Substitutions in a minibinder against the toxin RelE

The target is the bacterial addiction module toxin RelE: MKYKVLITDIAKEDIKEKKKYILRNFKYREYAEYFSRKIKKAVHELDTLPDGYGTTGFRYRGYDIYLKAYKNYLLFYTVDKSAATVTVLRILQDGMDWENIIRQWISRKH

The starting binder is a helical miniprotein of 91 residues: SRRNRDGLDPEEEERLQERAAREMFDLISDLPPEKVRIFARVVQAARRGDDSEETRRLYRELKAYLRRKGEEHARAFVRVIRYLVRKFGRQ

Here is the predicted structure of the unmutated complex.
């Protein structure tokens, strides 16, 4: 069964910020575009068995937050099984203090 | 056969460009931030044809680091840099 994959505005900004970093520091447009295609494909592949990955121990609006690694990127999302919907909350990078980032992000939302 | 100004047909050039971007993505996606900054400097130097001693030192440093991860990492790095120098580094 395929899930609908929704990407929050903040997760879209996460992608944009990583793409900006690439453009500023490498000045190589083709690499930036390749990154964009690969990360978006990885996000959309959450449409299949999204609940088959581990949870973070954090919850958001009554849902467990799942974590899927893709290369050195970390995809944080929730799964609404009744609506067959995955919502991607954040896209962070391995090596970031993601536990603190997620905890602070949750505390600002109600 | 007929070729563009660089000696490659357009389809072959696109394949080489995509390969370079893919290998660069694969190499960089597993590097700590300070090595990513060095990689970016080497890439920019390669694109502008900079063959300075500082550029060579950074290239050797990064190549040695990548070789410790595996020989194929170092080979991929060499291929990426050769492509960028060939494609963009004419001066």
């Amino acid at each position: 069964m395929k899930y609908k994959v929704l990407i929050t505005d903040i997760a879209k900004e996460d992608i944009k910020e990583k793409k900006k970093y690439i453009l500023r520091n490498f000045k190589y447009r083709e690499y930036a575009e390749y990154f964009s295609r690969k990360i978006k494909k990885a996000v959309h592949e959450l449409d299949t068995l999204p609940d088959g990955y581990g949870t973070t121990g954090f919850r958001y609006r009554g849902y467990d937050i799942y974590l899927k690694a893709y290369k050195n990127y970390l995809l944080f999302y929730t799964v609404d099984k009744s609506a067959a919907t995955v919502t991607v909350l954040r896209i962070l990078q391995d090596g970031m203090d993601w536990e603190n980032i997620i905890r602070q992000w949750i505390s600002r939302k109600h | 056969s007929r070729r563009n100004r660089d000696g490659l047909d357009p389809e072959e050039e696109e394949r080489l460009q995509e390969r370079a971007a893919r290998e660069m993505f694969d190499l960089i996606s597993d590097l700590p931030p300070e090595k990513v900054r060095i990689f970016a400097r080497v890439v920019q130097a390669a694109r502008r044809g900079d063959d300075s001693e500082e550029t060579r030192r950074l290239y050797r440093e990064l190549k040695a680091y990548l070789r410790r991860k595996g020989e194929e990492h170092a080979r991929a790095f060499v291929r990426v840099i050769r492509y960028l120098v060939r494609k963009f580094g004419r001066q």

The site on RelE includes an aromatic patch made of Phe26, Tyr28, Tyr31, Tyr34, Phe35 and Tyr70, with charged residues such as Glu30, Arg37 and Lys71 nearby. The binder lays helix 1 across this patch, meets target residues 25 to 27 with helix 2, and reaches target Tyr28 with helix 4. All structures and binding effects here are computed rather than measured, and may be mistaken. Each variant is made from, and compared with, the best design so far, called the incumbent.

Q44V probably binds more tightly than the starting design, by prediction. Binder Gln44, on helix 2, hydrogen bonds to the backbone of target Asn25 and rests against Lys27. Valine gives up the bond, keeps the lysine contact and adds one with target Phe26, which suggests that covering this ring is worth more than the polar link. Q44V is carried forward.

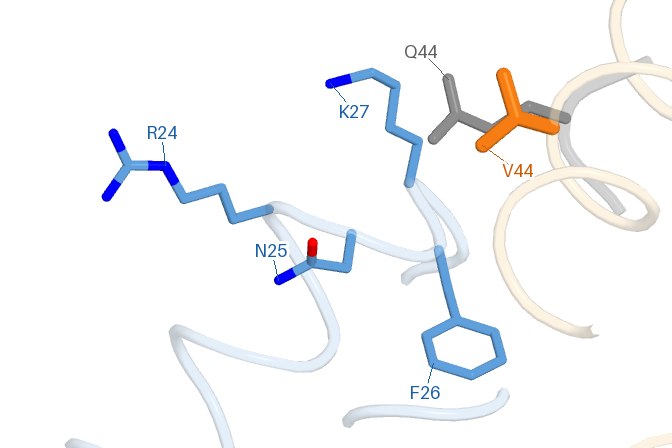
Q44V, with the old side chain in gray, the new one in orange, and target Asn25, Phe26 and Lys27 in blue. Each close-up shows one of several predicted models, with close polar atoms joined by dashes; some don't hold up in repeat predictions, and the text doesn't count them.

There is reason to expect that R47M strengthens binding. Binder Arg47, one turn further along helix 2, touches target Lys27 and Tyr28 and hydrogen bonds to the Lys27 backbone. Methionine keeps only the Tyr28 contact. A flexible nonpolar chain may suit that ring because it has no charge to draw out of water. R47M joins Q44V in the incumbent.

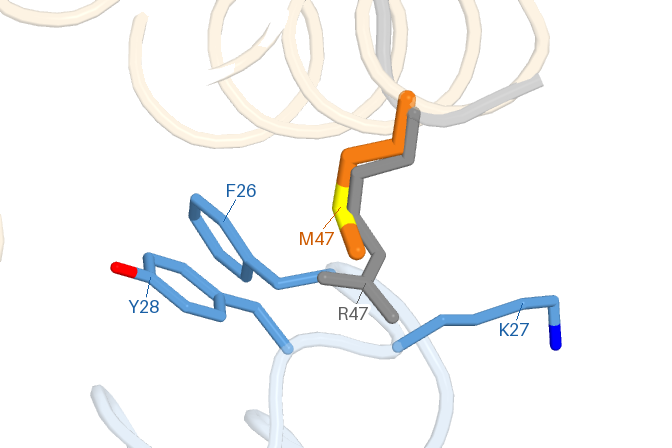
R47M beside target Phe26, Lys27 and Tyr28.

The S29D variant is predicted to bind about as well as the incumbent. Binder Ser29, on helix 1, lies against target Lys71. Aspartate stays there and adds a hydrogen bond to the backbone of target Asn72, while binder Met47 picks up target Lys27. The new bond may only repay the cost of taking water from a carboxylate. Serine stays.

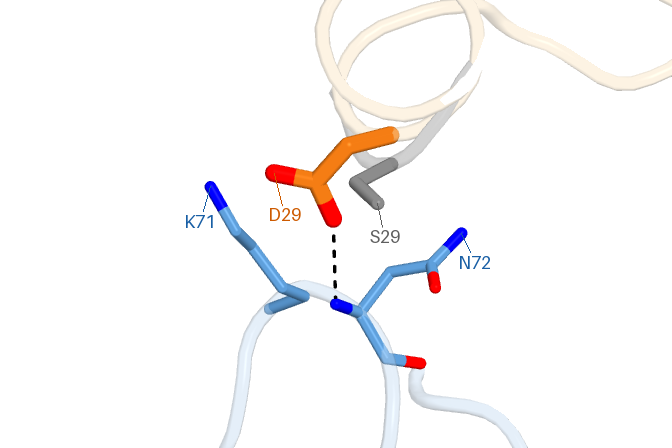
S29D beside target Lys71 and Asn72.

Predicted binding is impaired under L84F. On binder helix 4, leucine and phenylalanine both touch target Tyr28. In the variant, that tyrosine gains a hydrogen bond from binder Tyr83 but loses contact with binder Met24 and Met47. The bulkier ring seems to disturb the packing around it, and the substitution is dropped.

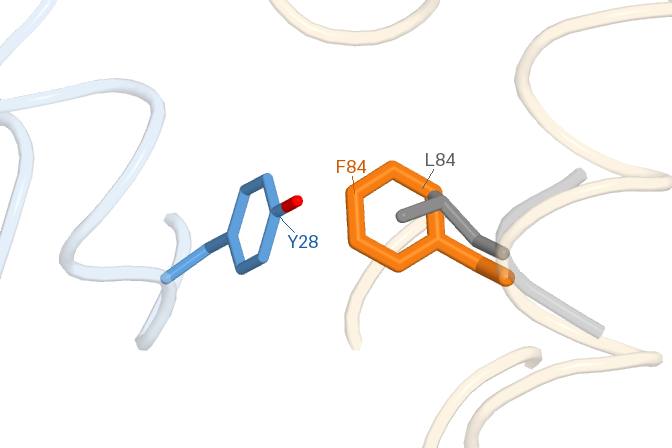
L84F beside target Tyr28.

With S29R, the binder is expected to bind far less readily. Arginine keeps serine's contact with target Lys71 and extends to Asn72, while binder Phe25 loses target Lys38. Since aspartate is tolerated here, the likely trouble is a long, positively charged side chain next to a target lysine. The incumbent stands.

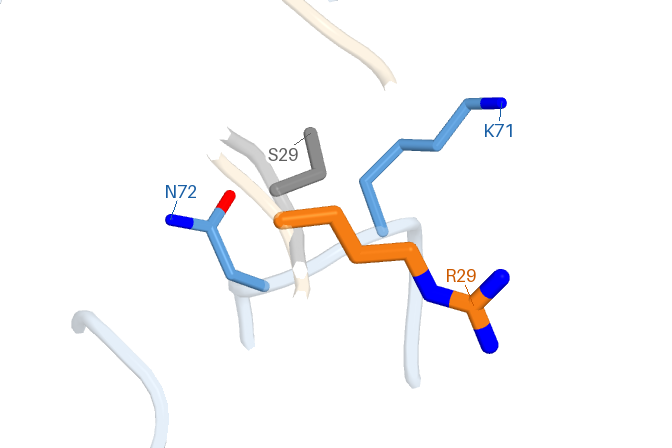
S29R beside target Lys71 and Asn72.

F88Y is probably indistinguishable from the incumbent in computed binding. Binder Phe88, on helix 4, only grazes target Tyr28 and Glu30. Tyrosine forms a hydrogen bond to that glutamate, and binder Val43 and Met47 gain contacts with target Tyr28 and Lys27, respectively. A bond at the edge of the interface may offer little that water does not. Phenylalanine stays.

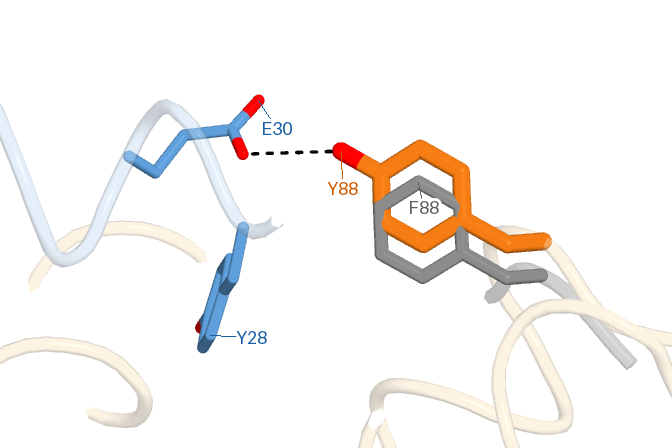
F88Y near target Tyr28 and Glu30.

Q17N can be expected to weaken binding. Binder Gln17, on helix 1, leans on target Glu30. Asparagine, one methylene shorter, keeps that contact and adds a hydrogen bond to target Tyr28. The contacts do not explain the loss, and glutamine is retained.

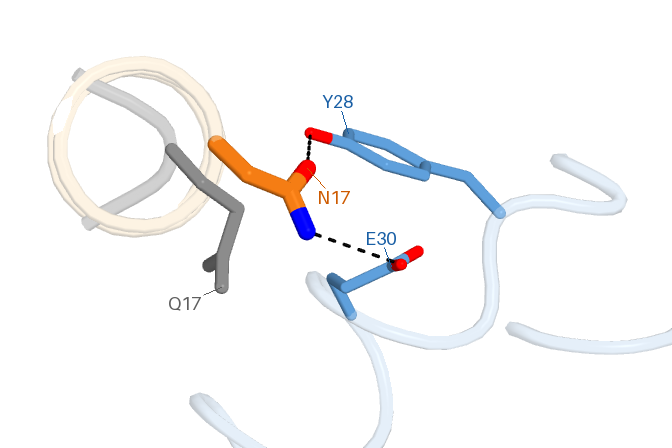
Q17N near target Tyr28 and Glu30.

The M24Y variant is predicted to be a far weaker binder than the incumbent. Binder Met24, on helix 1, fits among target Phe26, Tyr28 and Tyr31. With tyrosine there, the complex cannot be modelled reliably, so its contacts are unknown. A rigid ring plausibly cannot fit a space that methionine bends into. Met24 remains.

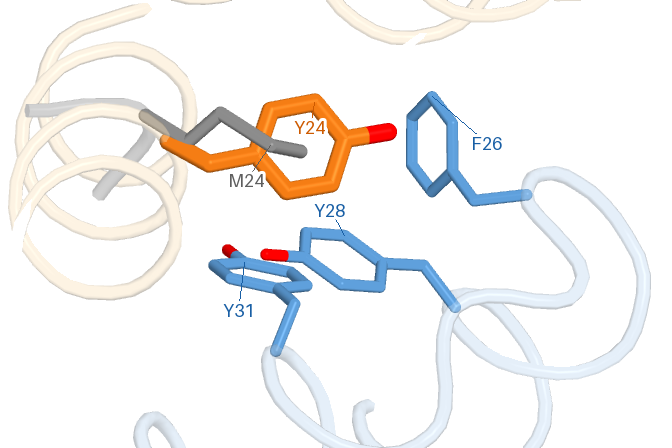
M24Y with target Phe26, Tyr28 and Tyr31.

Under E18I, modelled binding is impaired. Binder Glu18, on helix 1, lies against target Tyr34 and forms a salt bridge with Arg37. Isoleucine holds no lasting contact with the target, although binder Met47 gains target Lys27. A shorter, branched, uncharged side chain apparently replaces neither of glutamate's roles, and it is not kept.

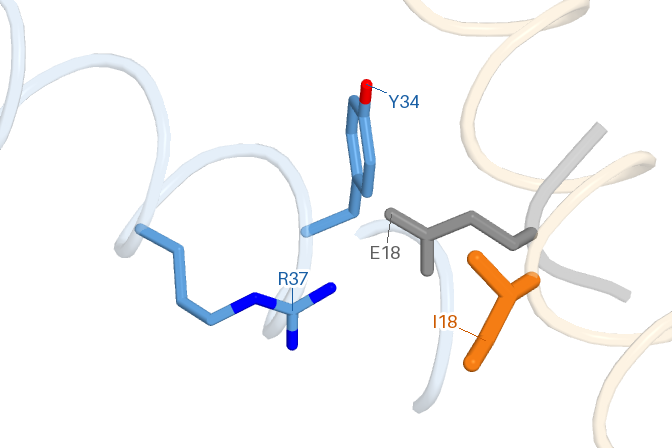
E18I near target Tyr34 and Arg37.

Given A40N, the binder is predicted to engage the target much less readily. Binder Ala40, on helix 2, sits against target Asn25 and Phe26, and asparagine touches only Phe26. Binder Val36 loses target Phe26 and binder Phe25 loses target Tyr70, though Met47 again reaches target Lys27. The amide probably crowds a space sized for a methyl group. Alanine stays.

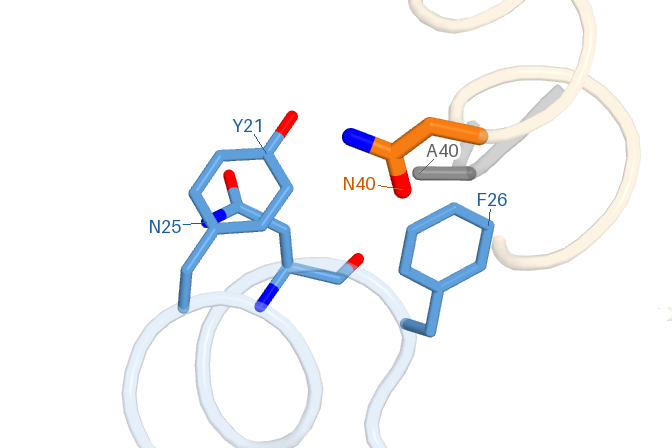
A40N with target Tyr21, Asn25 and Phe26.

I28S comes out as probably tighter than the incumbent in the predictions. Binder Ile28, on helix 1, touches target Phe26 and Tyr31. Serine trades that packing for a hydrogen bond to Tyr31, and binder Phe25 now also reaches target Tyr73. The small hydroxyl may give the Tyr31 side chain a polar partner while letting the helix settle. I28S is carried forward with Q44V and R47M.

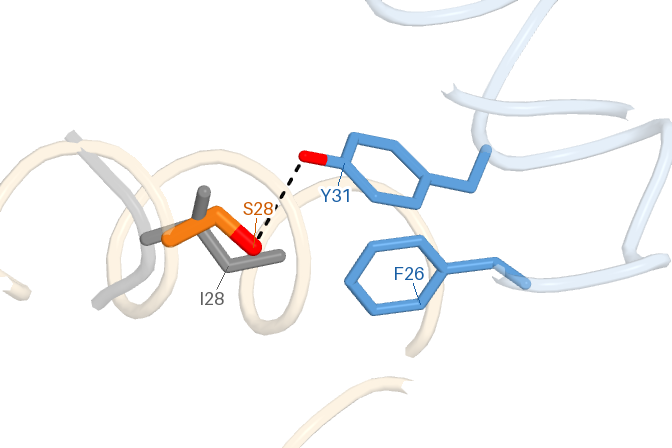
I28S beside target Phe26 and Tyr31.

There is reason to expect much weaker binding from A40F. Where binder Ala40 meets target Asn25 and Phe26, phenylalanine meets Phe26 and Tyr31, and the pose shifts. Binder Gln17 and Ala21 gain backbone hydrogen bonds to target Tyr28, and Ala21 moves from target Tyr34 to Tyr31. Binder Glu18 also leaves Tyr34, and the salt bridge from binder Asp26 to target Lys71 breaks. The ring appears to act as a wedge, and it is not adopted.

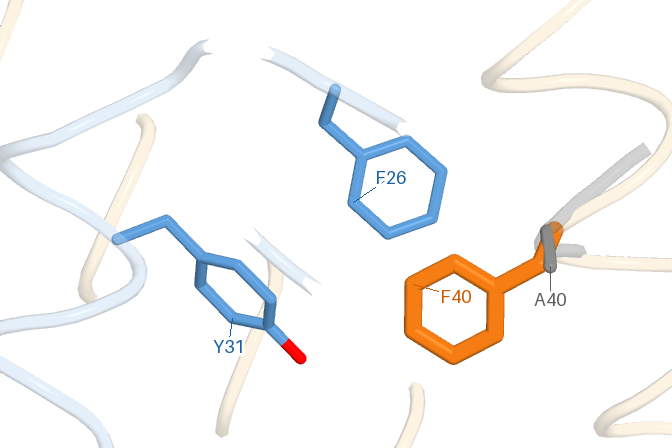
A40F with target Phe26 and Tyr31, the old binder overlaid on the new pose.

The A40E variant is a weaker binder than the incumbent, as modelled. Glutamate loses alanine's contact with target Asn25, keeps Phe26, and both touches and hydrogen bonds to target Tyr21. Binder Gln17 and Ala21 shift as they do in A40F, and binder Glu18 loses target Tyr34 and Arg37. The bond to Tyr21 may soften the cost of the extra bulk, but alanine is retained.

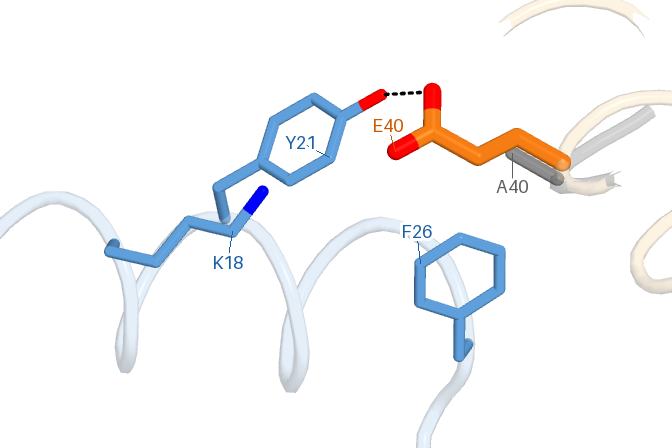
A40E with target Lys18, Tyr21 and Phe26, the old binder overlaid on the new pose.

Predicted binding is preserved under L84M. Methionine rests on target Tyr28 as binder Leu84 does, and no other contact changes. Taken with L84F, this suggests that the position accepts an aliphatic or flexible chain more easily than a ring. The incumbent keeps leucine.

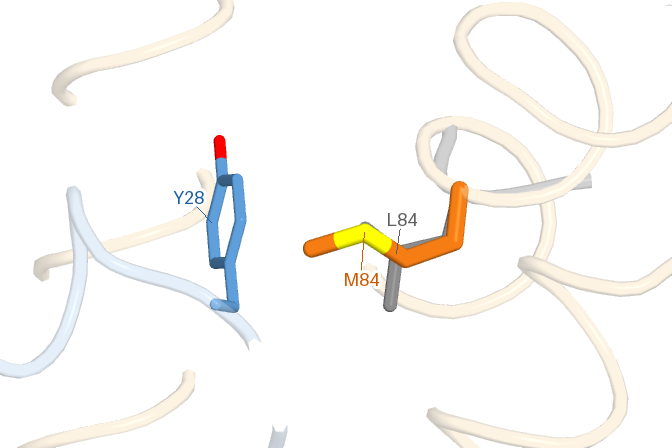
L84M beside target Tyr28.

With A21G, the binder is expected to bind much as before. Binder Ala21, on helix 1, sits on target Tyr34, whereas glycine only brushes target Tyr28, Glu30, Tyr31 and Tyr34. Binder Glu18 loses target Tyr34 and Arg37, and binder Met24 loses target Phe26. In exchange, target Tyr28 gains a backbone hydrogen bond with binder Gln17 and a contact with binder Ala20. These gains may offset the losses, a compensation that E18I lacks. Alanine stays.

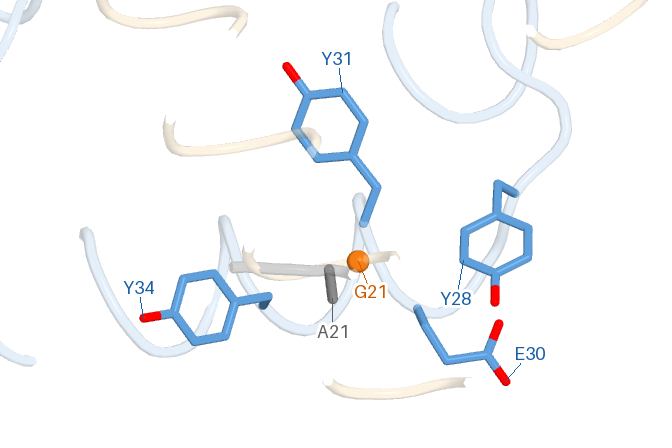
A21G among target Tyr28, Glu30, Tyr31 and Tyr34.

A40L is probably far looser than the incumbent, by prediction. Leucine touches target Tyr21 and Phe26 in place of alanine's Asn25 and Phe26. Binder helix 1 rearranges its contacts as in A40E, but this side chain cannot hydrogen bond to Tyr21. Polar, charged, aromatic and aliphatic replacements all fall behind alanine, which points to size as the shared problem. The substitution is dropped.

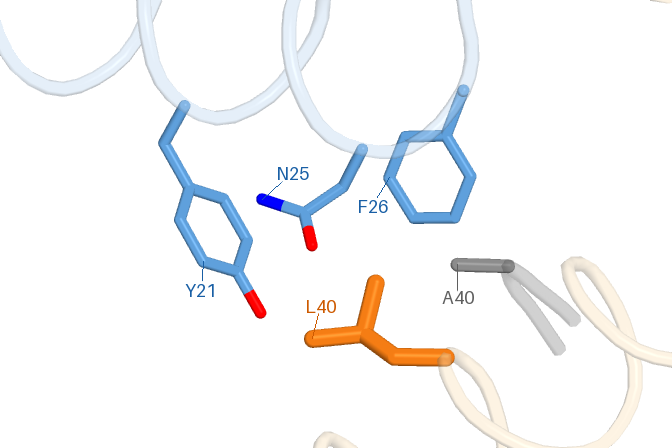
A40L with target Tyr21, Asn25 and Phe26, the old binder overlaid on the new pose.

F25K is expected to weaken binding greatly. Binder Phe25, on helix 1, is surrounded by target Tyr31, Tyr34, Phe35, Lys38, Tyr70, Lys71 and Tyr73. The lysine variant yields no trustworthy arrangement of the complex. A positive charge is presumably costly in an aromatic pocket flanked by lysines, and phenylalanine is kept.

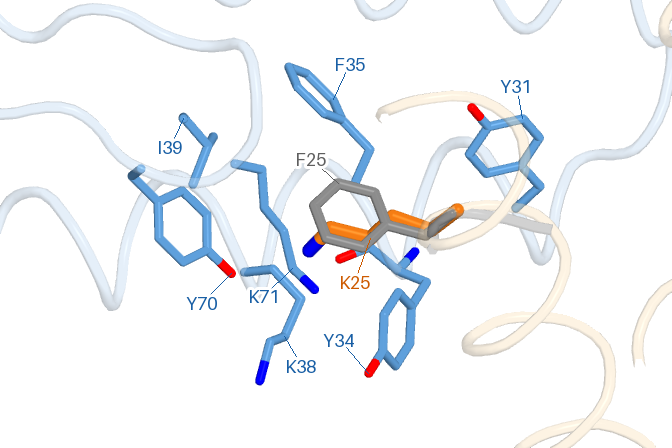
F25K overlaid on the earlier design's pose, with target Tyr31, Tyr34, Phe35, Lys38, Tyr70 and Lys71.

The F25M variant is about level with the incumbent in predicted binding. Methionine keeps the ring's contacts with target Tyr31, Tyr34, Phe35, Lys38 and Lys71 but misses Tyr70 and Tyr73, while binder Ser29 now touches and hydrogen bonds to target Asn72. The pocket seems to need nonpolar bulk more than an aromatic ring as such. The incumbent is unchanged.

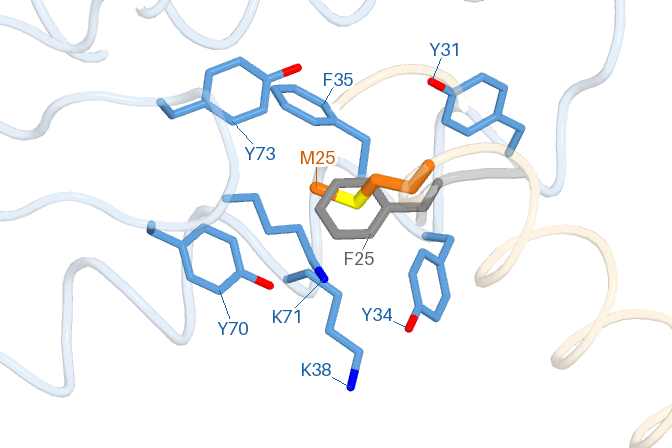
F25M among target Tyr31, Tyr34, Phe35, Lys38, Tyr70, Lys71 and Tyr73.

The best design overall carries Q44V, R47M and I28S. It is predicted to bind far better than the start, and its interface is modelled with confidence. Its sequence is: SRRNRDGLDPEEEERLQERAAREMFDLSSDLPPEKVRIFARVVVAAMRGDDSEETRRLYRELKAYLRRKGEEHARAFVRVIRYLVRKFGRQ

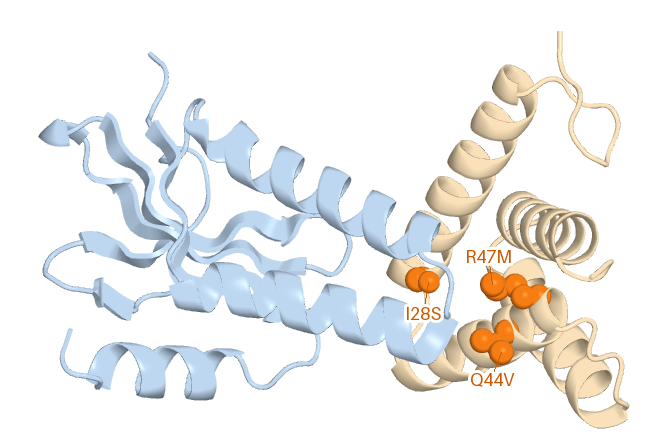
The final complex, with the target in pale blue, the binder in pale orange and the side chains that differ from the start as orange spheres.

The predictions favor a binder that covers RelE's aromatic patch with closely fitting, mostly nonpolar side chains. On binder helix 1, that means phenylalanine or methionine at 25, methionine at 24, and a small hydrogen bonding serine at 28 facing target Tyr31. Glutamine is preferred to asparagine at 17, and glutamate to isoleucine at 18, opposite target Arg37. On helix 2, they favor alanine at 40 and valine at 44 against target Phe26. Target Tyr28 is well served by methionine at binder position 47 and leucine or methionine at 84.

They disfavor side chains larger than alanine at binder position 40, rings at 24 or 84, and positive charge at 25 or 29, near the target's lysines. An added hydrogen bond is not enough by itself: those formed by substitutions at binder positions 17, 29, 40 and 88 bring no predicted gain.